# Editing a nanobody against a bacterial DUF4406 domain-containing protein

Target, the DUF4406 domain-containing protein: MRIYIAGPMTGRSQFNYPAFHQAATLLRAAGHVVINPAENPAPACGSWIGYMRMSVAQVASVDCLVMLPGWPRSKGARIEFILAKLLGLDTYPLKKKGTIPV

Starting nanobody, numbered sequentially along its chain: QVQLQESGGGLVQPGGSLRLSCAASGFTLSSYNMNWVRQAPEKGLEWVSTIIADGSRTYYADSVKGRFTVSRDNAKNTLYLQMNSLKPEDAAQYYCAKLQRVEPYGNTFYRGQGTQVTVSS

Backbone model:
Amino acid sequence: MRIYIAGPMTGRSQFNYPAFHQAATLLRAAGHVVINPAENPAPACGSWIGYMRMSVAQVASVDCLVMLPGWPRSKGARIEFILAKLLGLDTYPLKKKGTIPV
Amino acid sequence: QVQLQESGGGLVQPGGSLRLSCAASGFTLSSYNMNWVRQAPEKGLEWVSTIIADGSRTYYADSVKGRFTVSRDNAKNTLYLQMNSLKPEDAAQYYCAKLQRVEPYGNTFYRGQGTQVTVSS
């Protein structure tokens, strides 16, 4: 499947980037095509809106979302979740082993 | 043909150091995000480190942060992982992985055969 990883990425903390990279590693090892937003280049404008515009395009291209822990507190992740639901995409929480129901 | 060859593993004592190398052929290493991952017996694949293609950002798992350093030498087309202050829990088969673009956005990864790191007293 093609999977977008959604979760908290806001603020100056780099604490949650490891969670994105670990999730991407497990999902790719399972044979999925993964969009990991922690791997995105900085947008030309450098702004949060620039990152969100990339995310919207990426979410529209996938089969489902995998939701990292803490995602409900992230504005960006909530927007991605709502968009996915409006597009009829499945959304799955990340399990400790990185498995998803397919 | 894309190939990744890991080397530099071995047996070290706790607190010791090793430098892993990943020689890449068939592609320009600096054009891709590159990962180090590891797998211990009876465990899933664990992400260790990432270096972004433009060289501007590196990331580390919490378990290795401050002890491991990822780097690359573009002239030699080689990725490195410097591992210091090694612990028994670092013992694993270590792989470098190329993130292979499949779609405009999505990636899979291709990895080499790996190199074994053993930490014992």

All structures and binding outcomes here were predicted by computer, not measured in a laboratory.

## 1. Arg57→Thr and Tyr59→Leu

The first variant changed two CDR2 residues of the nanobody: Arg57, which hydrogen-bonded to the backbone of target Asn40, and Tyr59, which lay against target Tyr17 and His21. Together, the edits were a predicted gain for binding, and this variant became the parent for further edits.

Leu59 kept the His21 contact, while Thr57 made no lasting contact. The contacts did not explain the gain, and neither edit could be credited alone.

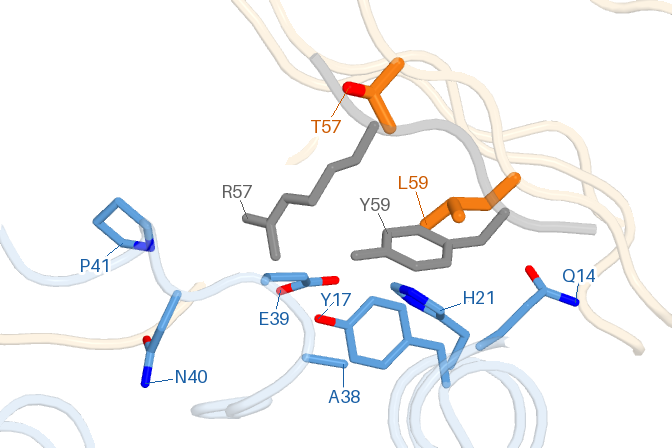
Arg57→Thr and Tyr59→Leu near target Tyr17, His21 and Asn40, with old side chains gray, new ones orange and target residues blue. Dashes in these pictures mark polar contacts in a single prediction; only those that persist from model to model count as bonds in the text.

## 2. Thr50→Ile, Leu59→Ile and Thr108→Ala

In the parent, Thr50 grazed target His21, Leu59 rested against it, and CDR3's Thr108 met target Val33. With these edits, the nanobody became a weaker predicted binder.

Ile50 pressed against His21 and Ile59 reached target Gln14, Tyr17 and Pro18, but Ala108 lost Val33. That loss may have outweighed the added packing, though no edit was tested alone.

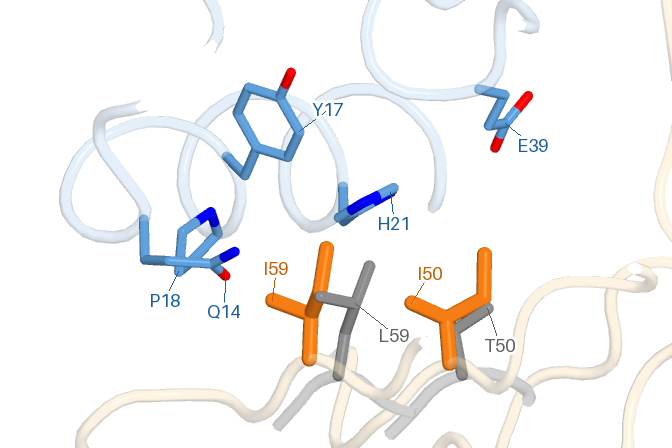
Thr50→Ile and Leu59→Ile near target Gln14, Tyr17, Pro18 and His21.

## 3. Phe109→Tyr

Phe109, in CDR3, sat against a target helix at Thr25, Arg28 and Ala29. Against the parent, the tyrosine variant came out worse in the prediction.

Tyr109 gained a hydrogen bond to Thr25 but lost Ala29. The bond perhaps did not repay the cost of accommodating a longer side chain.

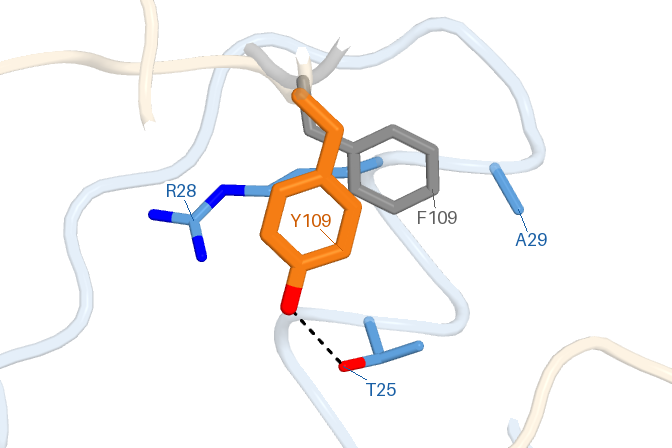
Phe109→Tyr beside target Thr25, Arg28 and Ala29.

## 4. Gly106→Ser

CDR3's Gly106 skimmed a target strand at Val33, Val34 and Ile35. Following the edit, the nanobody was expected to bind far less tightly.

No reliable bound arrangement emerged. Glycine lacks a side chain and permits unusual backbone angles, and the loop may need either property here.

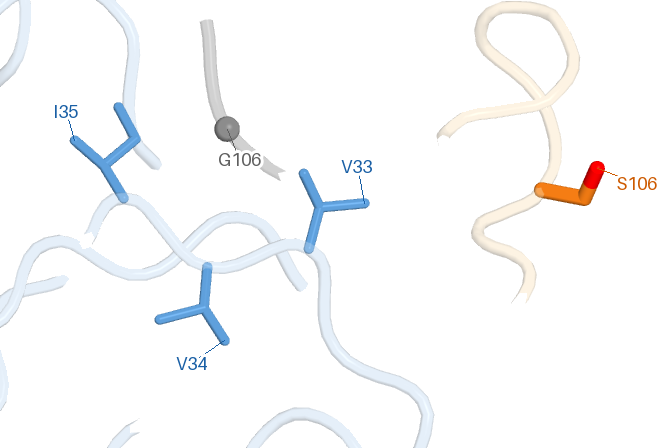
Gly106→Ser laid onto the parent's pose, beside target Val33, Val34 and Ile35.

## 5. Gly106→Phe

The same glycine, lightly touching the target strand, was next given an aromatic ring. Relative to the parent, this made a much poorer predicted binder.

Phe106 contacted target Arg2, Val33, Ile35, Ser61 and Val62, but the nanobody's Tyr105 lost target Ala57 and Ser61, and its Thr108 lost Val33. The ring seemingly made room by displacing its neighbors.

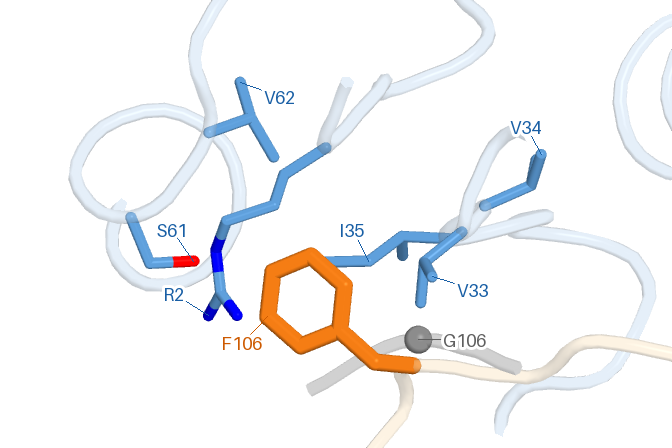
Gly106→Phe among target Arg2, Val33, Ile35, Ser61 and Val62.

## 6. Phe109→Arg

This edit replaced the ring lying on target Thr25, Arg28 and Ala29 with a long, positively charged side chain. The modelled interface bound far worse.

The nanobody could not be placed with confidence. Repulsion from target Arg28 was a plausible cause.

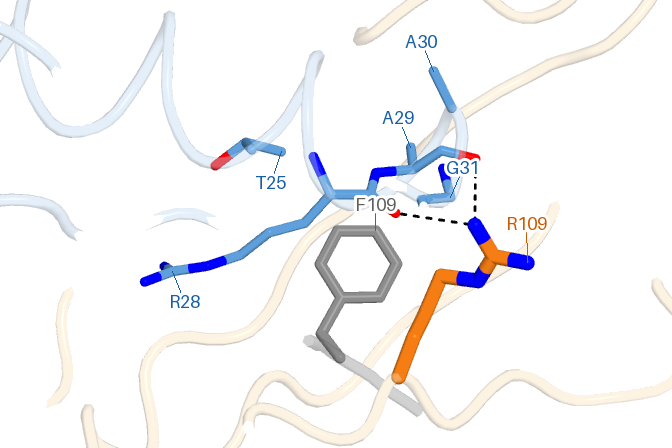
Phe109→Arg near target Thr25, Arg28 and Ala29.

## 7. Phe109→Gln

Here the same ring, against the same target helix, gave way to a neutral amide. The edit was a computed gain for binding, and the variant became the parent.

Gln109 retained only target Arg28, so extra contact was not the explanation. Given the tyrosine and arginine results, the site appeared to prefer a medium-sized, uncharged side chain.

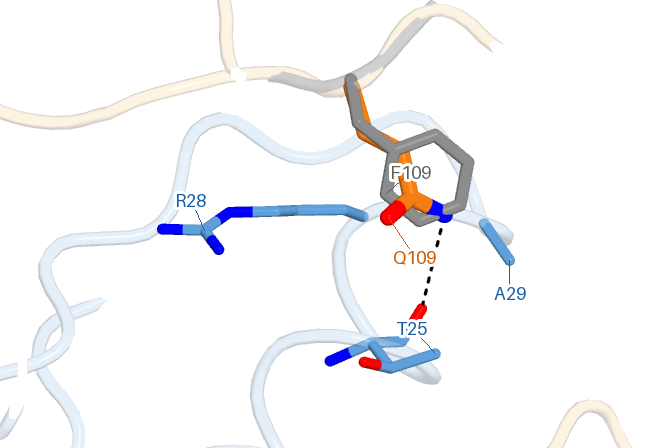
Phe109→Gln beside target Thr25, Arg28 and Ala29.

## 8. Glu103→Gln and Pro104→Leu

Both CDR3 residues brushed target Arg2, and Pro104 also grazed target Ser61. Once they were edited, the nanobody became a far weaker predicted binder.

Its placement was uncertain. Losing a negative charge near Arg2, proline's stiffening of the loop, or both could have been responsible.

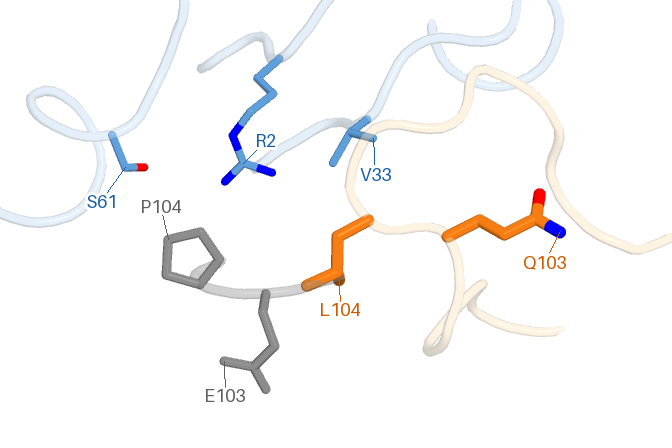
Glu103→Gln and Pro104→Leu laid onto the parent's pose, near target Arg2 and Ser61.

## 9. Leu59→Asn, Gly106→Tyr and Asn107→Tyr

Leu59 touched target His21, Gly106 bordered the target strand, and Asn107 used its backbone to hydrogen-bond with target Arg28 and the backbone of target Val34. The prediction put this variant far below the parent.

No dependable complex was obtained. The earlier Gly106 variants made that edit a suspect, although the other two may have contributed.

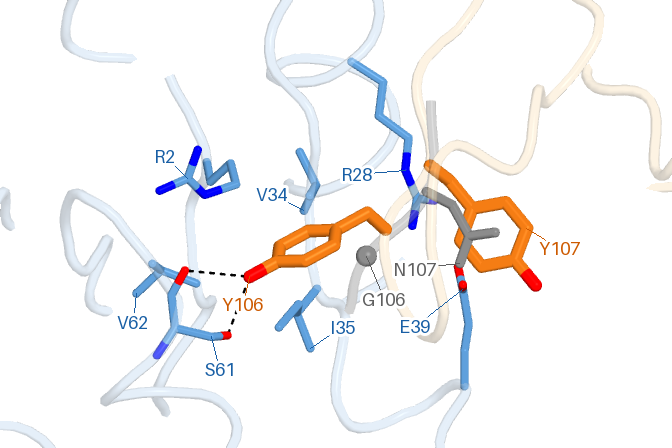
Gly106→Tyr and Asn107→Tyr near target Arg28, Val34 and Ile35.

## 10. Val102→Leu and Tyr105→Phe

In CDR3, Val102 rested on target Val33. Tyr105 nestled among target Ile35, Ala57, Gln58 and Ser61, with a backbone hydrogen bond to target Arg2. After these edits, predicted binding was much less tight.

The variant had no convincing pose. Though conservative, an extra carbon or a missing hydroxyl may have upset a close fit.

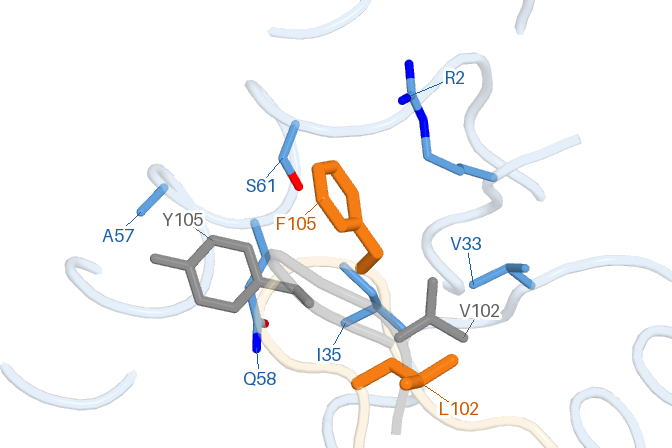
Val102→Leu and Tyr105→Phe near target Val33, Ile35, Ala57, Gln58 and Ser61.

## 11. Gln109→Leu

Gln109 leaned on target Arg28. Relative to the parent, leucine made a roughly equivalent predicted binder, so glutamine stayed.

Leu109 also met Arg28, and the nanobody's Leu45 regained target Ala29. The tie suggested that moderate size without charge mattered more than the amide.

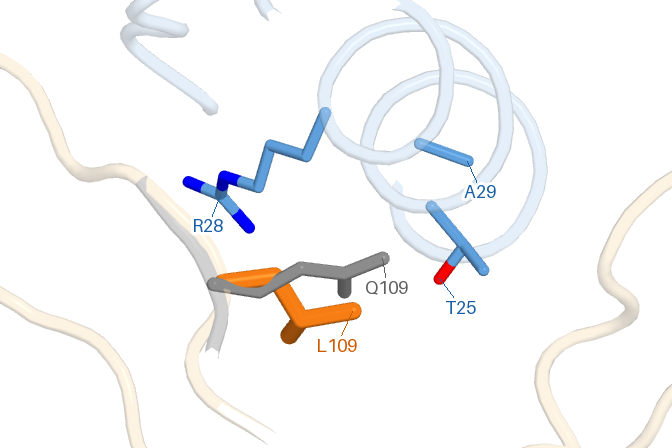
Gln109→Leu beside target Thr25, Arg28 and Ala29.

## 12. Asn107→Ile

Asn107 held target Arg28 and Val34 through backbone hydrogen bonds. With isoleucine there, the modelled interface bound much worse.

Both bonds survived, and Ile107 packed against Arg28 while the nanobody's Leu99 lost its contact there. These modest shifts hardly explained so large a drop, though isoleucine's branching near the backbone may have strained the loop.

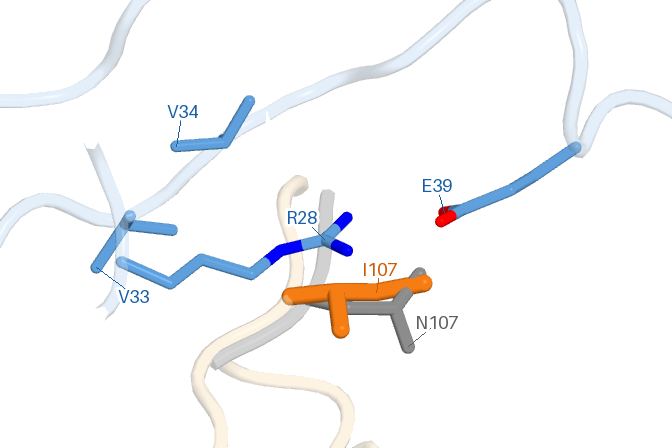
Asn107→Ile near target Arg28, Val33, Val34 and Glu39.

## 13. Leu29→Phe, Thr57→Arg and Gln109→Leu

Neither CDR1's Leu29 nor CDR2's Thr57 touched the target consistently, while Gln109 contacted target Arg28. The combination was a predicted gain for binding and became the parent.

Phe29 still made no steady contact, Arg57 grazed target Gln14, and Leu109 kept Arg28. The nanobody's Leu45 gained target Ala29, and its Leu59 lost target His21. Since Gln109→Leu alone had been neutral, the gain probably involved one or both other edits, for reasons the contacts left unclear.

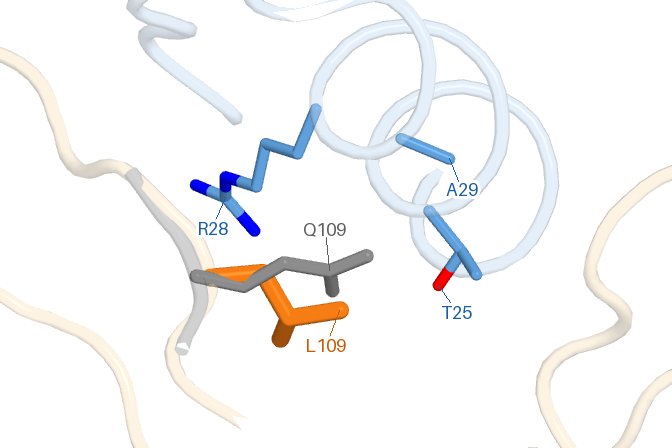
Gln109→Leu near target Thr25, Arg28 and Ala29.

## 14. Gly106→Lys

Gly106 still skimmed target Val33, Val34 and Ile35. Once lysine was introduced, the nanobody became a far weaker predicted binder.

No trustworthy pose was found. Small, aromatic and charged replacements had all fared badly, pointing to a need for glycine itself.

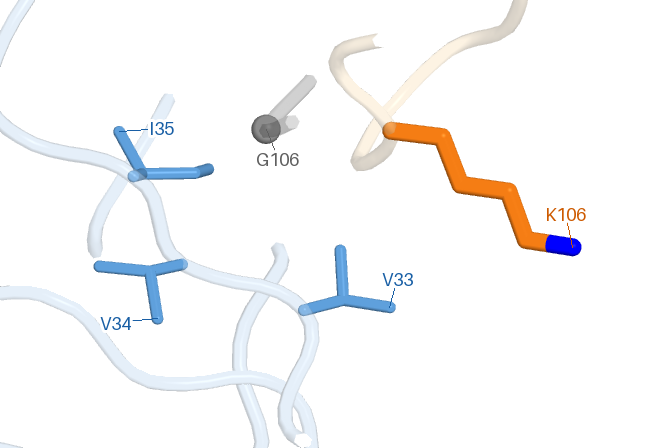
Gly106→Lys beside target Val33, Val34 and Ile35.

## 15. Asn107→Met

Unbranched methionine replaced the asparagine whose backbone bonded to target Arg28 and Val34. Compared with the parent, computed binding was far worse.

The nanobody adopted a different pose, with Met107 touching target Ile100 and pairing with its backbone. Branching could not explain both edits at this position, so asparagine's short polar side chain may have supported the loop's shape.

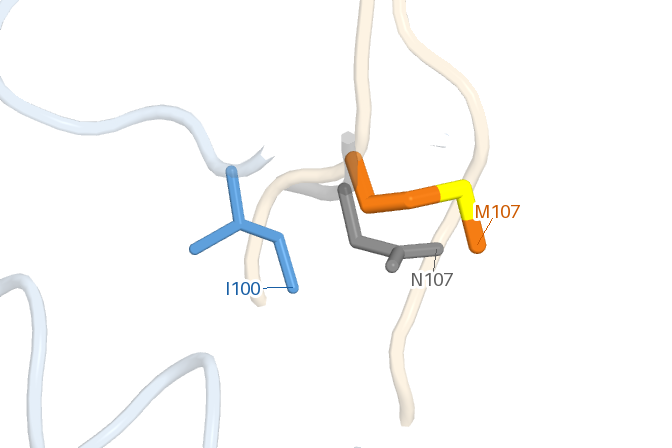
Asn107→Met near target Ile100, with the parent laid onto the new pose.

## 16. Pro104→Gln and Tyr105→Gln

Pro104 lightly touched target Arg2 and Ser61, while Tyr105 bonded to Arg2 and covered target Ile35, Ala57, Gln58 and Ser61. Following these edits, the nanobody was expected to bind less tightly.

Gln104 made no lasting contact, and Gln105 kept only Ile35 and Gln58. A new salt bridge from the nanobody's Glu103 to target Arg2 apparently could not offset the lost aromatic packing or loop stiffness.

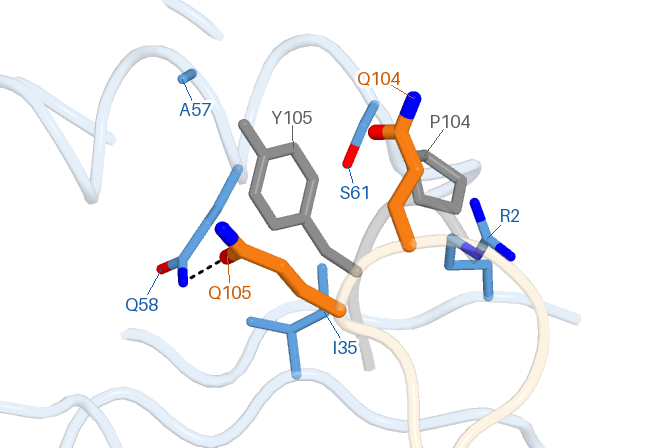
Pro104→Gln and Tyr105→Gln near target Arg2, Ile35, Ala57, Gln58 and Ser61.

## What this target wants from a binder

Variant 13 was the best design, with a confidently modelled interface and far better predicted binding than the start. Its net edits were Leu29→Phe, Tyr59→Leu and Phe109→Leu.

Final nanobody: QVQLQESGGGLVQPGGSLRLSCAASGFTFSSYNMNWVRQAPEKGLEWVSTIIADGSRTLYADSVKGRFTVSRDNAKNTLYLQMNSLKPEDAAQYYCAKLQRVEPYGNTLYRGQGTQVTVSS

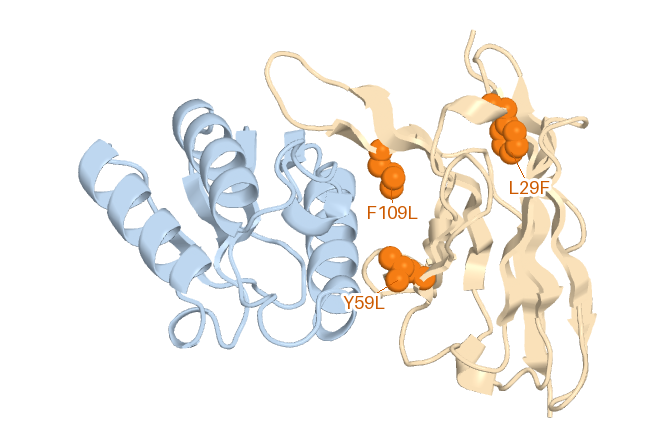
The final complex, with the target pale blue, the nanobody pale orange and side chains that differ from the start as orange spheres.

The predictions favored a CDR3 fitted closely to the target's Val33–Ile35 strand: compact, hydrophobic Val102, aromatic Tyr105, glycine at 106, and Asn107 with its backbone hydrogen bonds. The nanobody's Thr108 added packing on target Val33, and its Leu99 on target Arg28 and Glu39. Hydrophobic framework residues Val37, Leu45 and Trp47, never edited, covered the target helix around Thr25.

Beside target Arg28, nanobody position 109 did best with a medium-sized, uncharged residue, either glutamine or leucine. Leu59 and Phe29 were favored only as parts of combinations. The predictions argued against a ring or positive charge at 109, any side chain at 106, hydrophobic replacements at 107, and the paired edits tried across 102–105, even when a variant gained new contacts.